Researcher: A loop phenylalanine stands out in this site on the helicase ATP-binding domain of putative ATP-dependent RNA helicase R563, from Acanthamoeba polyphaga mimivirus.

The target is: INPKTPYKGLLIYHRIGAGKTCTAIKIAENFKNKSKIMIVVPASLKGNFRSELRSLCADDHYLTSKERSELKILHPSSDEYKSIIKVSDDRIDKYYTIYSYNKFVDLIKQNKINLTNTLLIIDEVHNMISETGTYYESLYETIHSAPDNMRLVIMTATPIFDKPNEIALTMNLLVRN

The starting 75-residue minibinder is: MEEELQKIVEEYKEEFAELGYDPKLYYKPEYGVFVLQVVKIDNPEDEIQSIFYPGPDSVPLFELLVRADLGAVAQ

Predicted starting complex, target first:
Amino acid sequence: INPKTPYKGLLIYHRIGAGKTCTAIKIAENFKNKSKIMIVVPASLKGNFRSELRSLCADDHYLTSKERSELKILHPSSDEYKSIIKVSDDRIDKYYTIYSYNKFVDLIKQNKINLTNTLLIIDEVHNMISETGTYYESLYETIHSAPDNMRLVIMTATPIFDKPNEIALTMNLLVRN
Amino acid sequence: MEEELQKIVEEYKEEFAELGYDPKLYYKPEYGVFVLQVVKIDNPEDEIQSIFYPGPDSVPLFELLVRADLGAVAQ
Repeated sequence: INPKTPYKGLLIYHRIGAGKTCTAIKIAENFKNKSKIMIVVPASLKGNFRSELRSLCADDHYLTSKERSELKILHPSSDEYKSIIKVSDDRIDKYYTIYSYNKFVDLIKQNKINLTNTLLIIDEVHNMISETGTYYESLYETIHSAPDNMRLVIMTATPIFDKPNEIALTMNLLVRN
Repeated sequence: MEEELQKIVEEYKEEFAELGYDPKLYYKPEYGVFVLQVVKIDNPEDEIQSIFYPGPDSVPLFELLVRADLGAVAQ
């Protein structure tokens, strides 16, 4: 690792157990009025990320205490339930853009991703750095061509220090050329 | 830089302890990173590990990480 090419305060987040999404949200909430927030997650986990934003991890910013109480007693198929979720999603969407891995890579290939002044959060990064390499090259090139004011948070539940090849690929994302 | 990061961790130790956790900071020289390890005192398998790659102007980001982990274990 080259000390003459430091990355700008980059955080990597390795977690066994619950709570990593909450930590990521608390970090993002500190940037939401200063930077764009771009979240990249597995497609199956997009709903979970939104649900965590509706939790107390983001305080009452995206779902009020009254709305939480109403959702507990409303049927999920009711118009009232859907209206509350839509209002909450509109609040979230003012600050957060949430992509699946495939959508993110597709937009990169279409030259539609702009990382200027962006906090980029990538959840379950081991899925993007697997040895098949489907996403890794696109991710690597995008991160290393990004402007200096982009910041990166990488998250994984996999113990990265136990797998030397995965730690090397992860560190390659974090170290500037 | 390690002295600054350790001072920040010390500033938050009491708040973590009130929740039953102990934050520890150590350096992994083979990777050039710091690890913030937040361990439940009576169940060490209940932990958060966060990797911090140091860089210019990164101390405020580290303090944000410490506060984010504090908030996460409070949930």

How do they meet?

Modeller: Every structure and outcome here is a prediction, with no measurement behind it. Binder K28, Y31, V35 and I51 surround that phenylalanine, target F161, while binder Y53 rests on target Y7 and V175. The binder's second helix lies along target C22, T23, I27, N30 and F31, with its D69 hydrogen-bonded to T23.

Researcher: How does predicted affinity change with the binder edits L61->A + A68->P?

Modeller: It falls. In helix 2, L61 lies against target F31, and A68 against target T23 and I27. The variant cannot be placed reliably, but alanine offers less nonpolar surface, and proline may distort the helix.

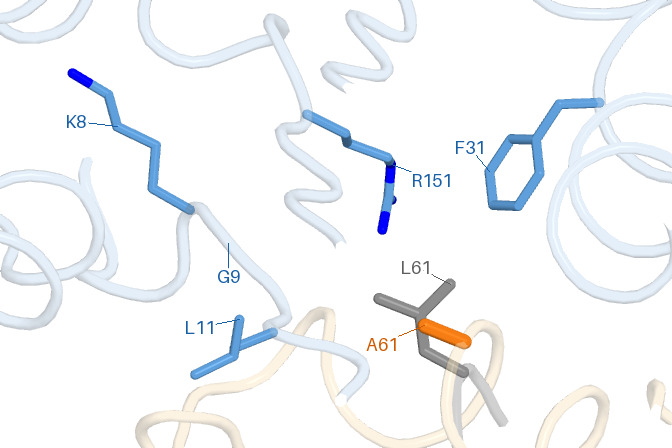
L61->A, with the old side chain gray, the new one orange, and target K8, G9, L11, F31 and R151 blue. In every panel, a dashed line is a polar contact in that particular model; the text counts only contacts that most of the models share.

Researcher: Would binding be better or worse after I51->M + A68->G?

Modeller: Neither; it is predicted to be similar, so the start remains the incumbent. In strand 3, methionine keeps target F161 but loses I160 and M171, while glycine only grazes target T23 and K26. Binder Y53 picks up target M171 and L174, which may compensate.

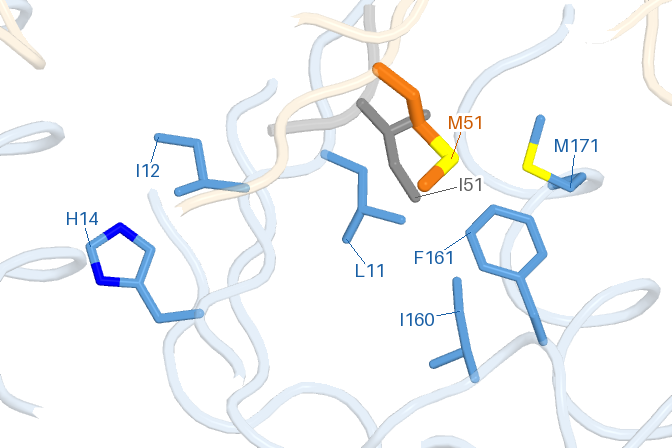
I51->M near target L11, I160, F161 and M171.

Researcher: Does I48->Y + F52->W outperform the incumbent?

Modeller: Yes, in predicted binding, and both strand 3 edits are kept. I48 only brushes target Y13 and R15, whereas tyrosine settles against H14, plausibly because the two rings suit each other. W52, like F52, skims target L10, and binder I51 loses target I160. Neither edit can be credited separately.

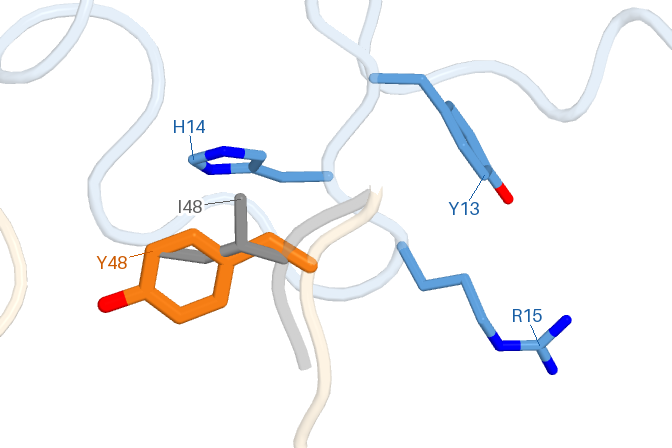
I48->Y beside target Y13, H14 and R15.

Researcher: Which way does affinity move with Y48->T + L65->Q?

Modeller: Sharply downward, by prediction. The edits remove the ring on target H14 and a helix 2 leucine lightly touching target T23 and I27. Both replacements are more polar, but without a dependable pose the cause stays uncertain.

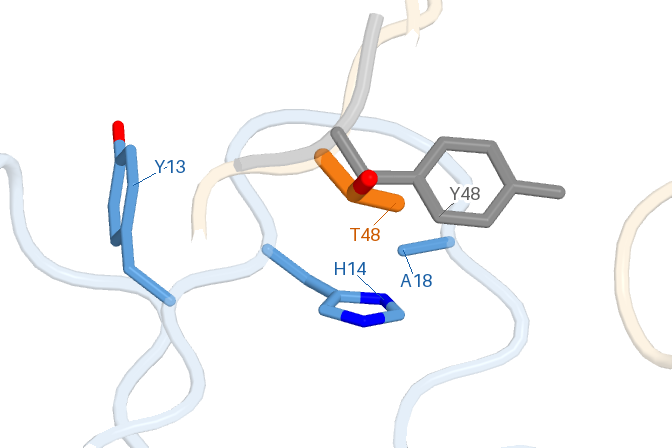
Y48->T with target Y13, H14 and A18.

Researcher: Describe the change in predicted affinity from P56->M + L64->M.

Modeller: It falls. Loop position 56 trades faint contact with target P6 and Y7 for faint contact with N2 and T5. In helix 2, M64 meets target I27, N30 and F31 just as leucine does, so the contacts leave the decline unexplained.

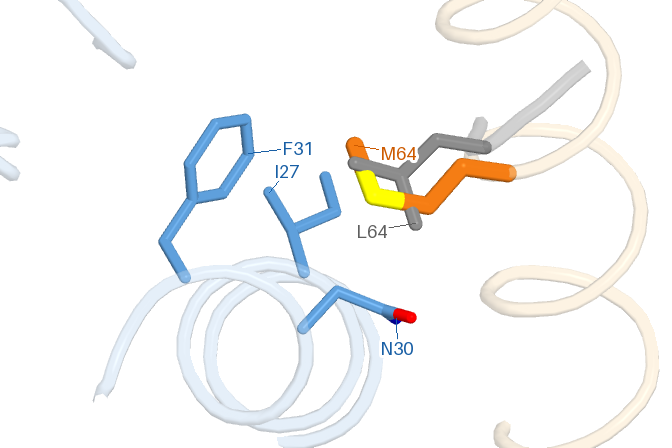
L64->M against target I27, N30 and F31.

Researcher: Better or worse after E45->L + A72->E?

Modeller: Far worse, the prediction says, and no trustworthy pose emerges. Loop residue E45 has no stable partner, but A72 in helix 2 sits against target C22 and T23. A long, charged glutamate may not fit where a methyl group does.

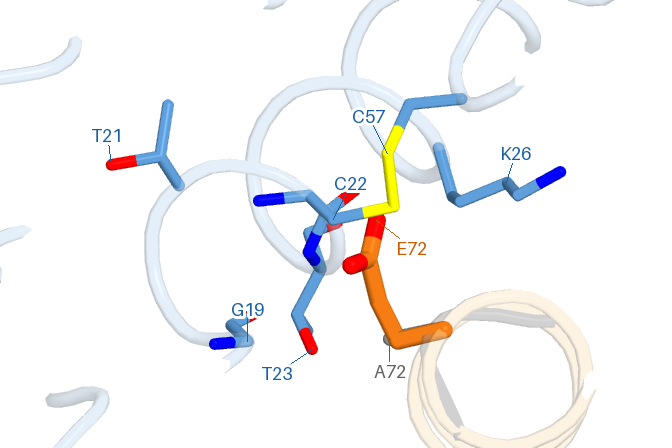
A72->E, laid onto the earlier design's pose, near target G19, C22, T23 and K26.

Researcher: Does I51->M + L64->F beat the incumbent?

Modeller: No, it is predicted to underperform. M51 retains isoleucine's backbone hydrogen bond to target L11 and its packing with L11 and F161. F64 keeps target I27 and N30 but exchanges F31 for I1. The pose shifts, and binder A68 loses target I27. Since methionine is tolerated in the earlier pairing, the bulky ring is the likelier cause.

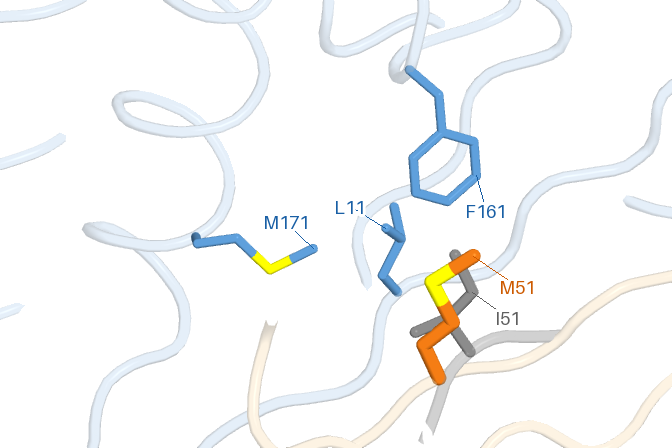
I51->M among target L11, F161 and M171.

Researcher: Where does affinity go with E47->W + R67->L?

Modeller: Downward, as modelled. In strand 3, E47 grazes target R15 and I16, while tryptophan lies on Y13 and R15. Helix position 67 goes from brushing target N30 to resting on I1, and binder L61 gains target Y7. These added contacts do not account for the loss.

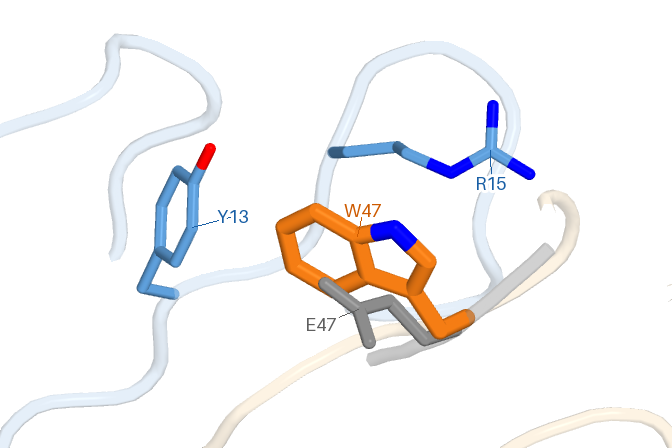
E47->W beside target Y13 and R15.

Researcher: What happens to predicted affinity with L25->V + E47->L?

Modeller: It rises, making this the incumbent. Position 25, in strand 1, has no lasting target contact either way, and L47 only skims target H14 and R15. Binder W52 now nestles against target L10, while binder A68 loses target I27. The benefit may be indirect, perhaps because both new residues suit strands.

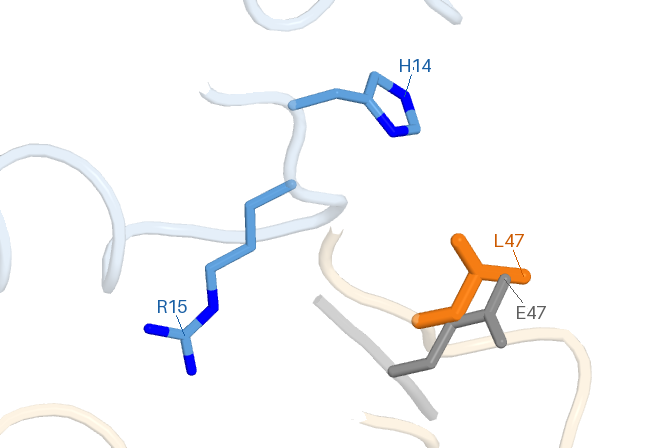
E47->L near target H14 and R15.

Researcher: Would it bind better or worse after Y53->I + L65->N?

Modeller: Worse, according to the prediction. Loop residue Y53 covers target M171, L174 and V175; isoleucine keeps the first two and swaps V175 for Y7. N65 remains in light contact, but its amide may be ill suited beside nonpolar target L10 and I27. Binder A72 also loses target T23.

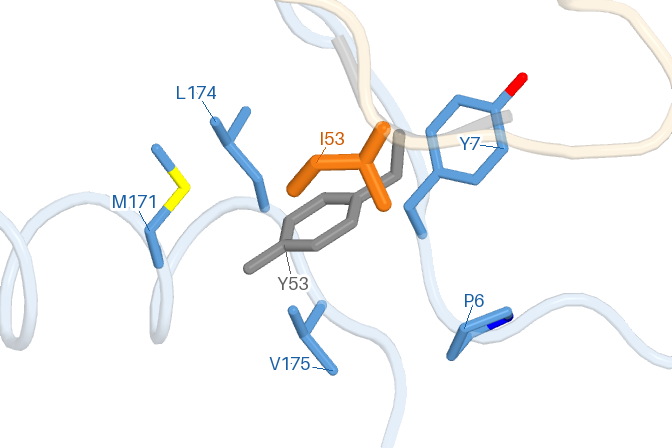
Y53->I with target Y7, M171, L174 and V175.

Researcher: Does A68->G + D69->E outperform the incumbent?

Modeller: No, predicted binding is far weaker. Glycine replaces alanine's packing against target T23 with a backbone hydrogen bond. The longer acid at 69 moves its hydrogen bond from target T23 to H14 and leans on both. Glycine is tolerated in an earlier step, which casts suspicion on glutamate, although the background differs.

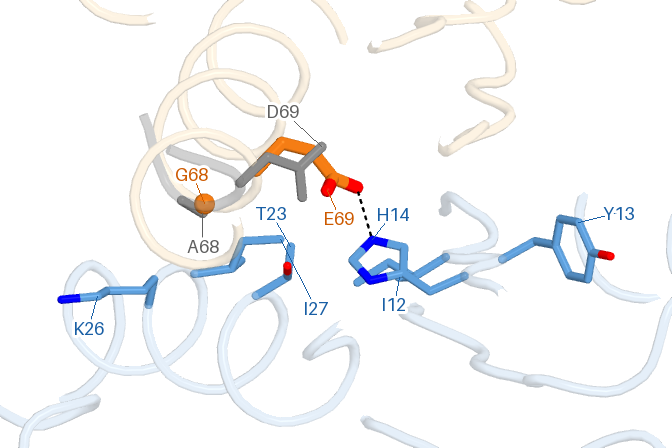
D69->E + A68->G near target H14, T23, K26 and I27.

Researcher: Which direction does affinity take with I51->N + D57->N?

Modeller: Steeply downward, in the prediction. I51 presses on target I160 and F161, whereas asparagine merely brushes L11. Binder K28 and Y31 lose F161 too, and binder Y53 loses target M171. Loop position 57 stays marginal, so I infer that a polar group at 51 disrupts the hydrophobic cluster.

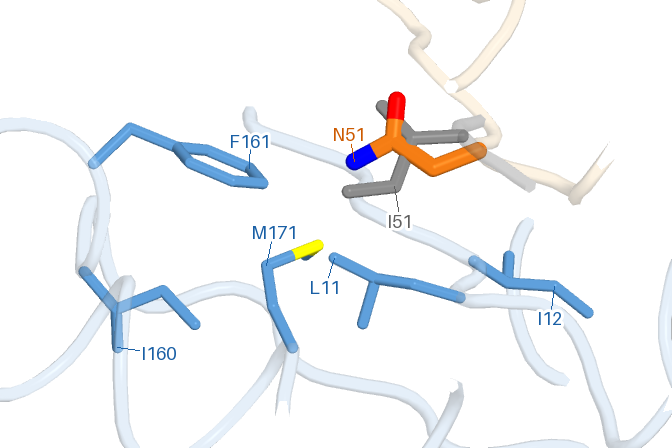
I51->N among target L11, I160, F161 and M171.

Researcher: Describe the effect of Y31->V + W52->V on predicted affinity.

Modeller: It drops a long way. Loop residue Y31 spans target F161 and I167, but valine scarcely reaches F161. Likewise, V52 keeps only a trace of tryptophan's contact with target L10. Both valines seem too short to replace the rings, though their shares cannot be separated.

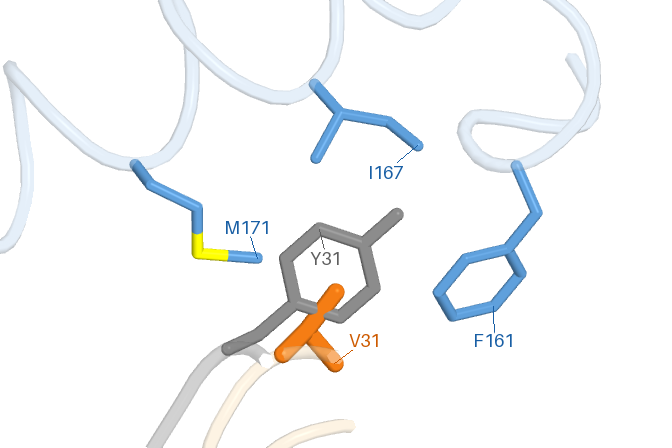
Y31->V beside target F161, I167 and M171.

Researcher: Is binding better or worse with Y48->I + Y53->R?

Modeller: It is expected to be worse. I48 rests on target H14, which Y48 only grazes in this incumbent. Arginine keeps target V175 but gives up M171 and L174, suggesting that a charge suits this greasy patch poorly. Binder A68 also loses target T23.

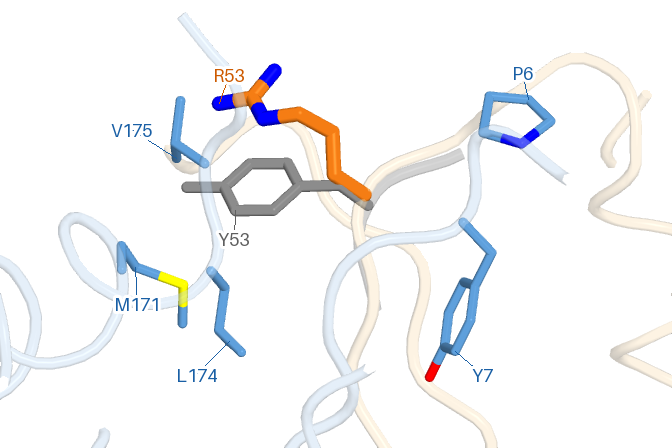
Y53->R with target Y7, M171, L174 and V175.

Researcher: Does G55->F + L64->I outdo the incumbent?

Modeller: No, its computed binding is much poorer. Loop residue G55 has no settled partner, while phenylalanine reaches target T5 and K8. I64 keeps target N30 but trades F31 for I27. Losing glycine's flexibility or putting a beta-branched residue in the helix could each be costly.

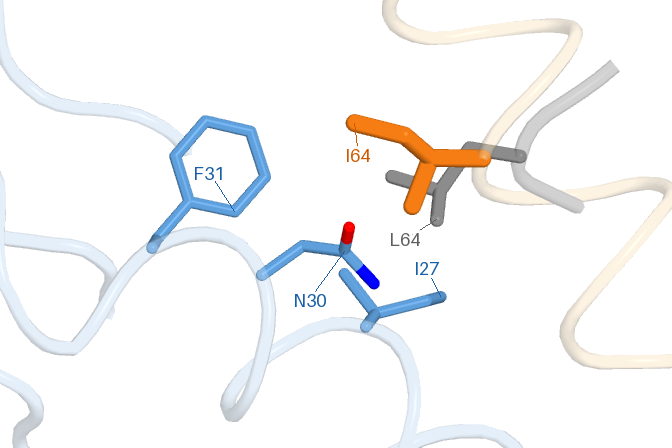
L64->I against target I27, N30 and F31.

Researcher: Which way does affinity move with S50->F + F62->L?

Modeller: Upward, as predicted, and both edits carry forward. In strand 3, serine hardly reaches target L11 and I12, whereas phenylalanine lies against I12 and T23, plausibly burying more nonpolar surface. Helix position 62 makes no steady target contact, though it could act indirectly. Binder L65 gains target I27, and binder A68 loses target T23.

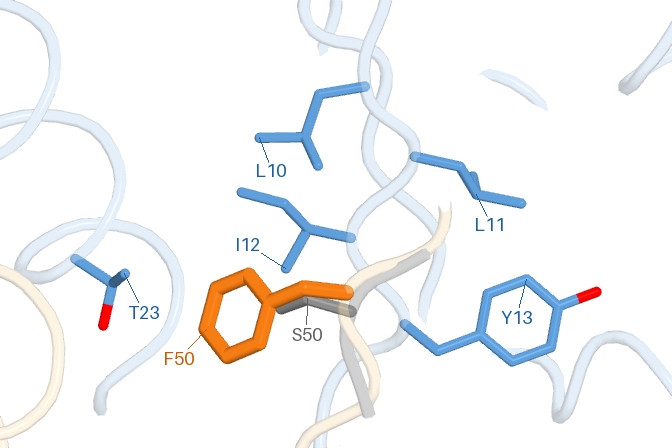
S50->F near target L11, I12 and T23.

Researcher: How does predicted affinity change with F50->L + D69->T?

Modeller: It rises, and this becomes the incumbent. Leucine keeps target I12 but releases T23, and threonine only brushes T23, without aspartate's hydrogen bond. Lost contacts do not explain a gain; relief of crowding or removal of a partly buried charge might.

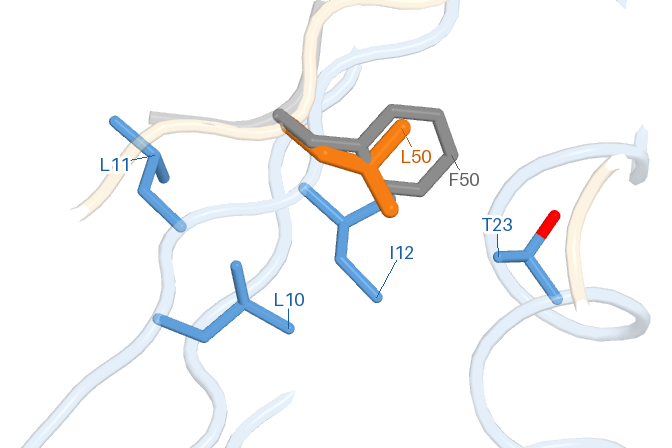
F50->L with target L10, L11, I12 and T23.

Researcher: Which design is best overall?

Modeller: That incumbent, which is predicted to bind far better than the start: MEEELQKIVEEYKEEFAELGYDPKVYYKPEYGVFVLQVVKIDNPEDLYQLIWYPGPDSVPLLELLVRATLGAVAQ

It carries L25->V + E47->L + I48->Y + S50->L + F52->W + F62->L + D69->T, and its interface is modelled with confidence.

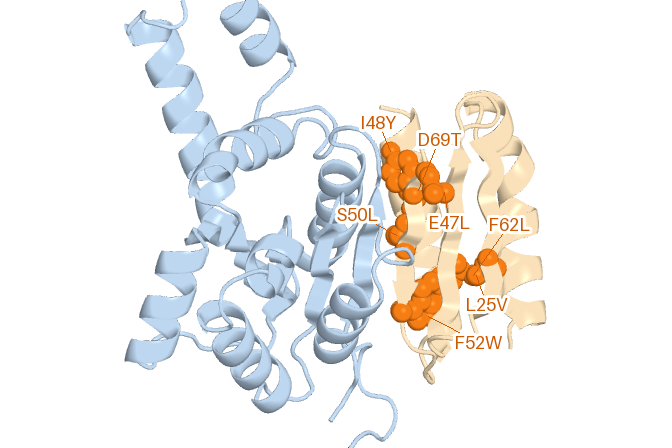
The final complex, with the target pale blue, the binder pale orange and side chains that differ from the start as orange spheres.

Researcher: What does this target want from a binder?

Modeller: The predictions favor a paired strand, with binder L47, Q49 and I51 making backbone hydrogen bonds to target R15, Y13 and L11. Along it they favor aromatic or aliphatic side chains: binder Y48 on target H14, L50 on target I12 and W52 on target L10. Target F161 is best served by hydrophobic binder I51 and aromatic Y31, and the target's M171, L174 and V175 patch by binder Y53.

In the binder's helix, they favor leucines at 64 and 65 against target F31 and I27, small alanines at 68 and 72, and neutral threonine at 69. They disfavor polar replacements at 51, 53 and 65, valines at 31 and 52, proline at 68, and glutamate at 69 or 72. Every step pairs two edits, so each preference remains an inference.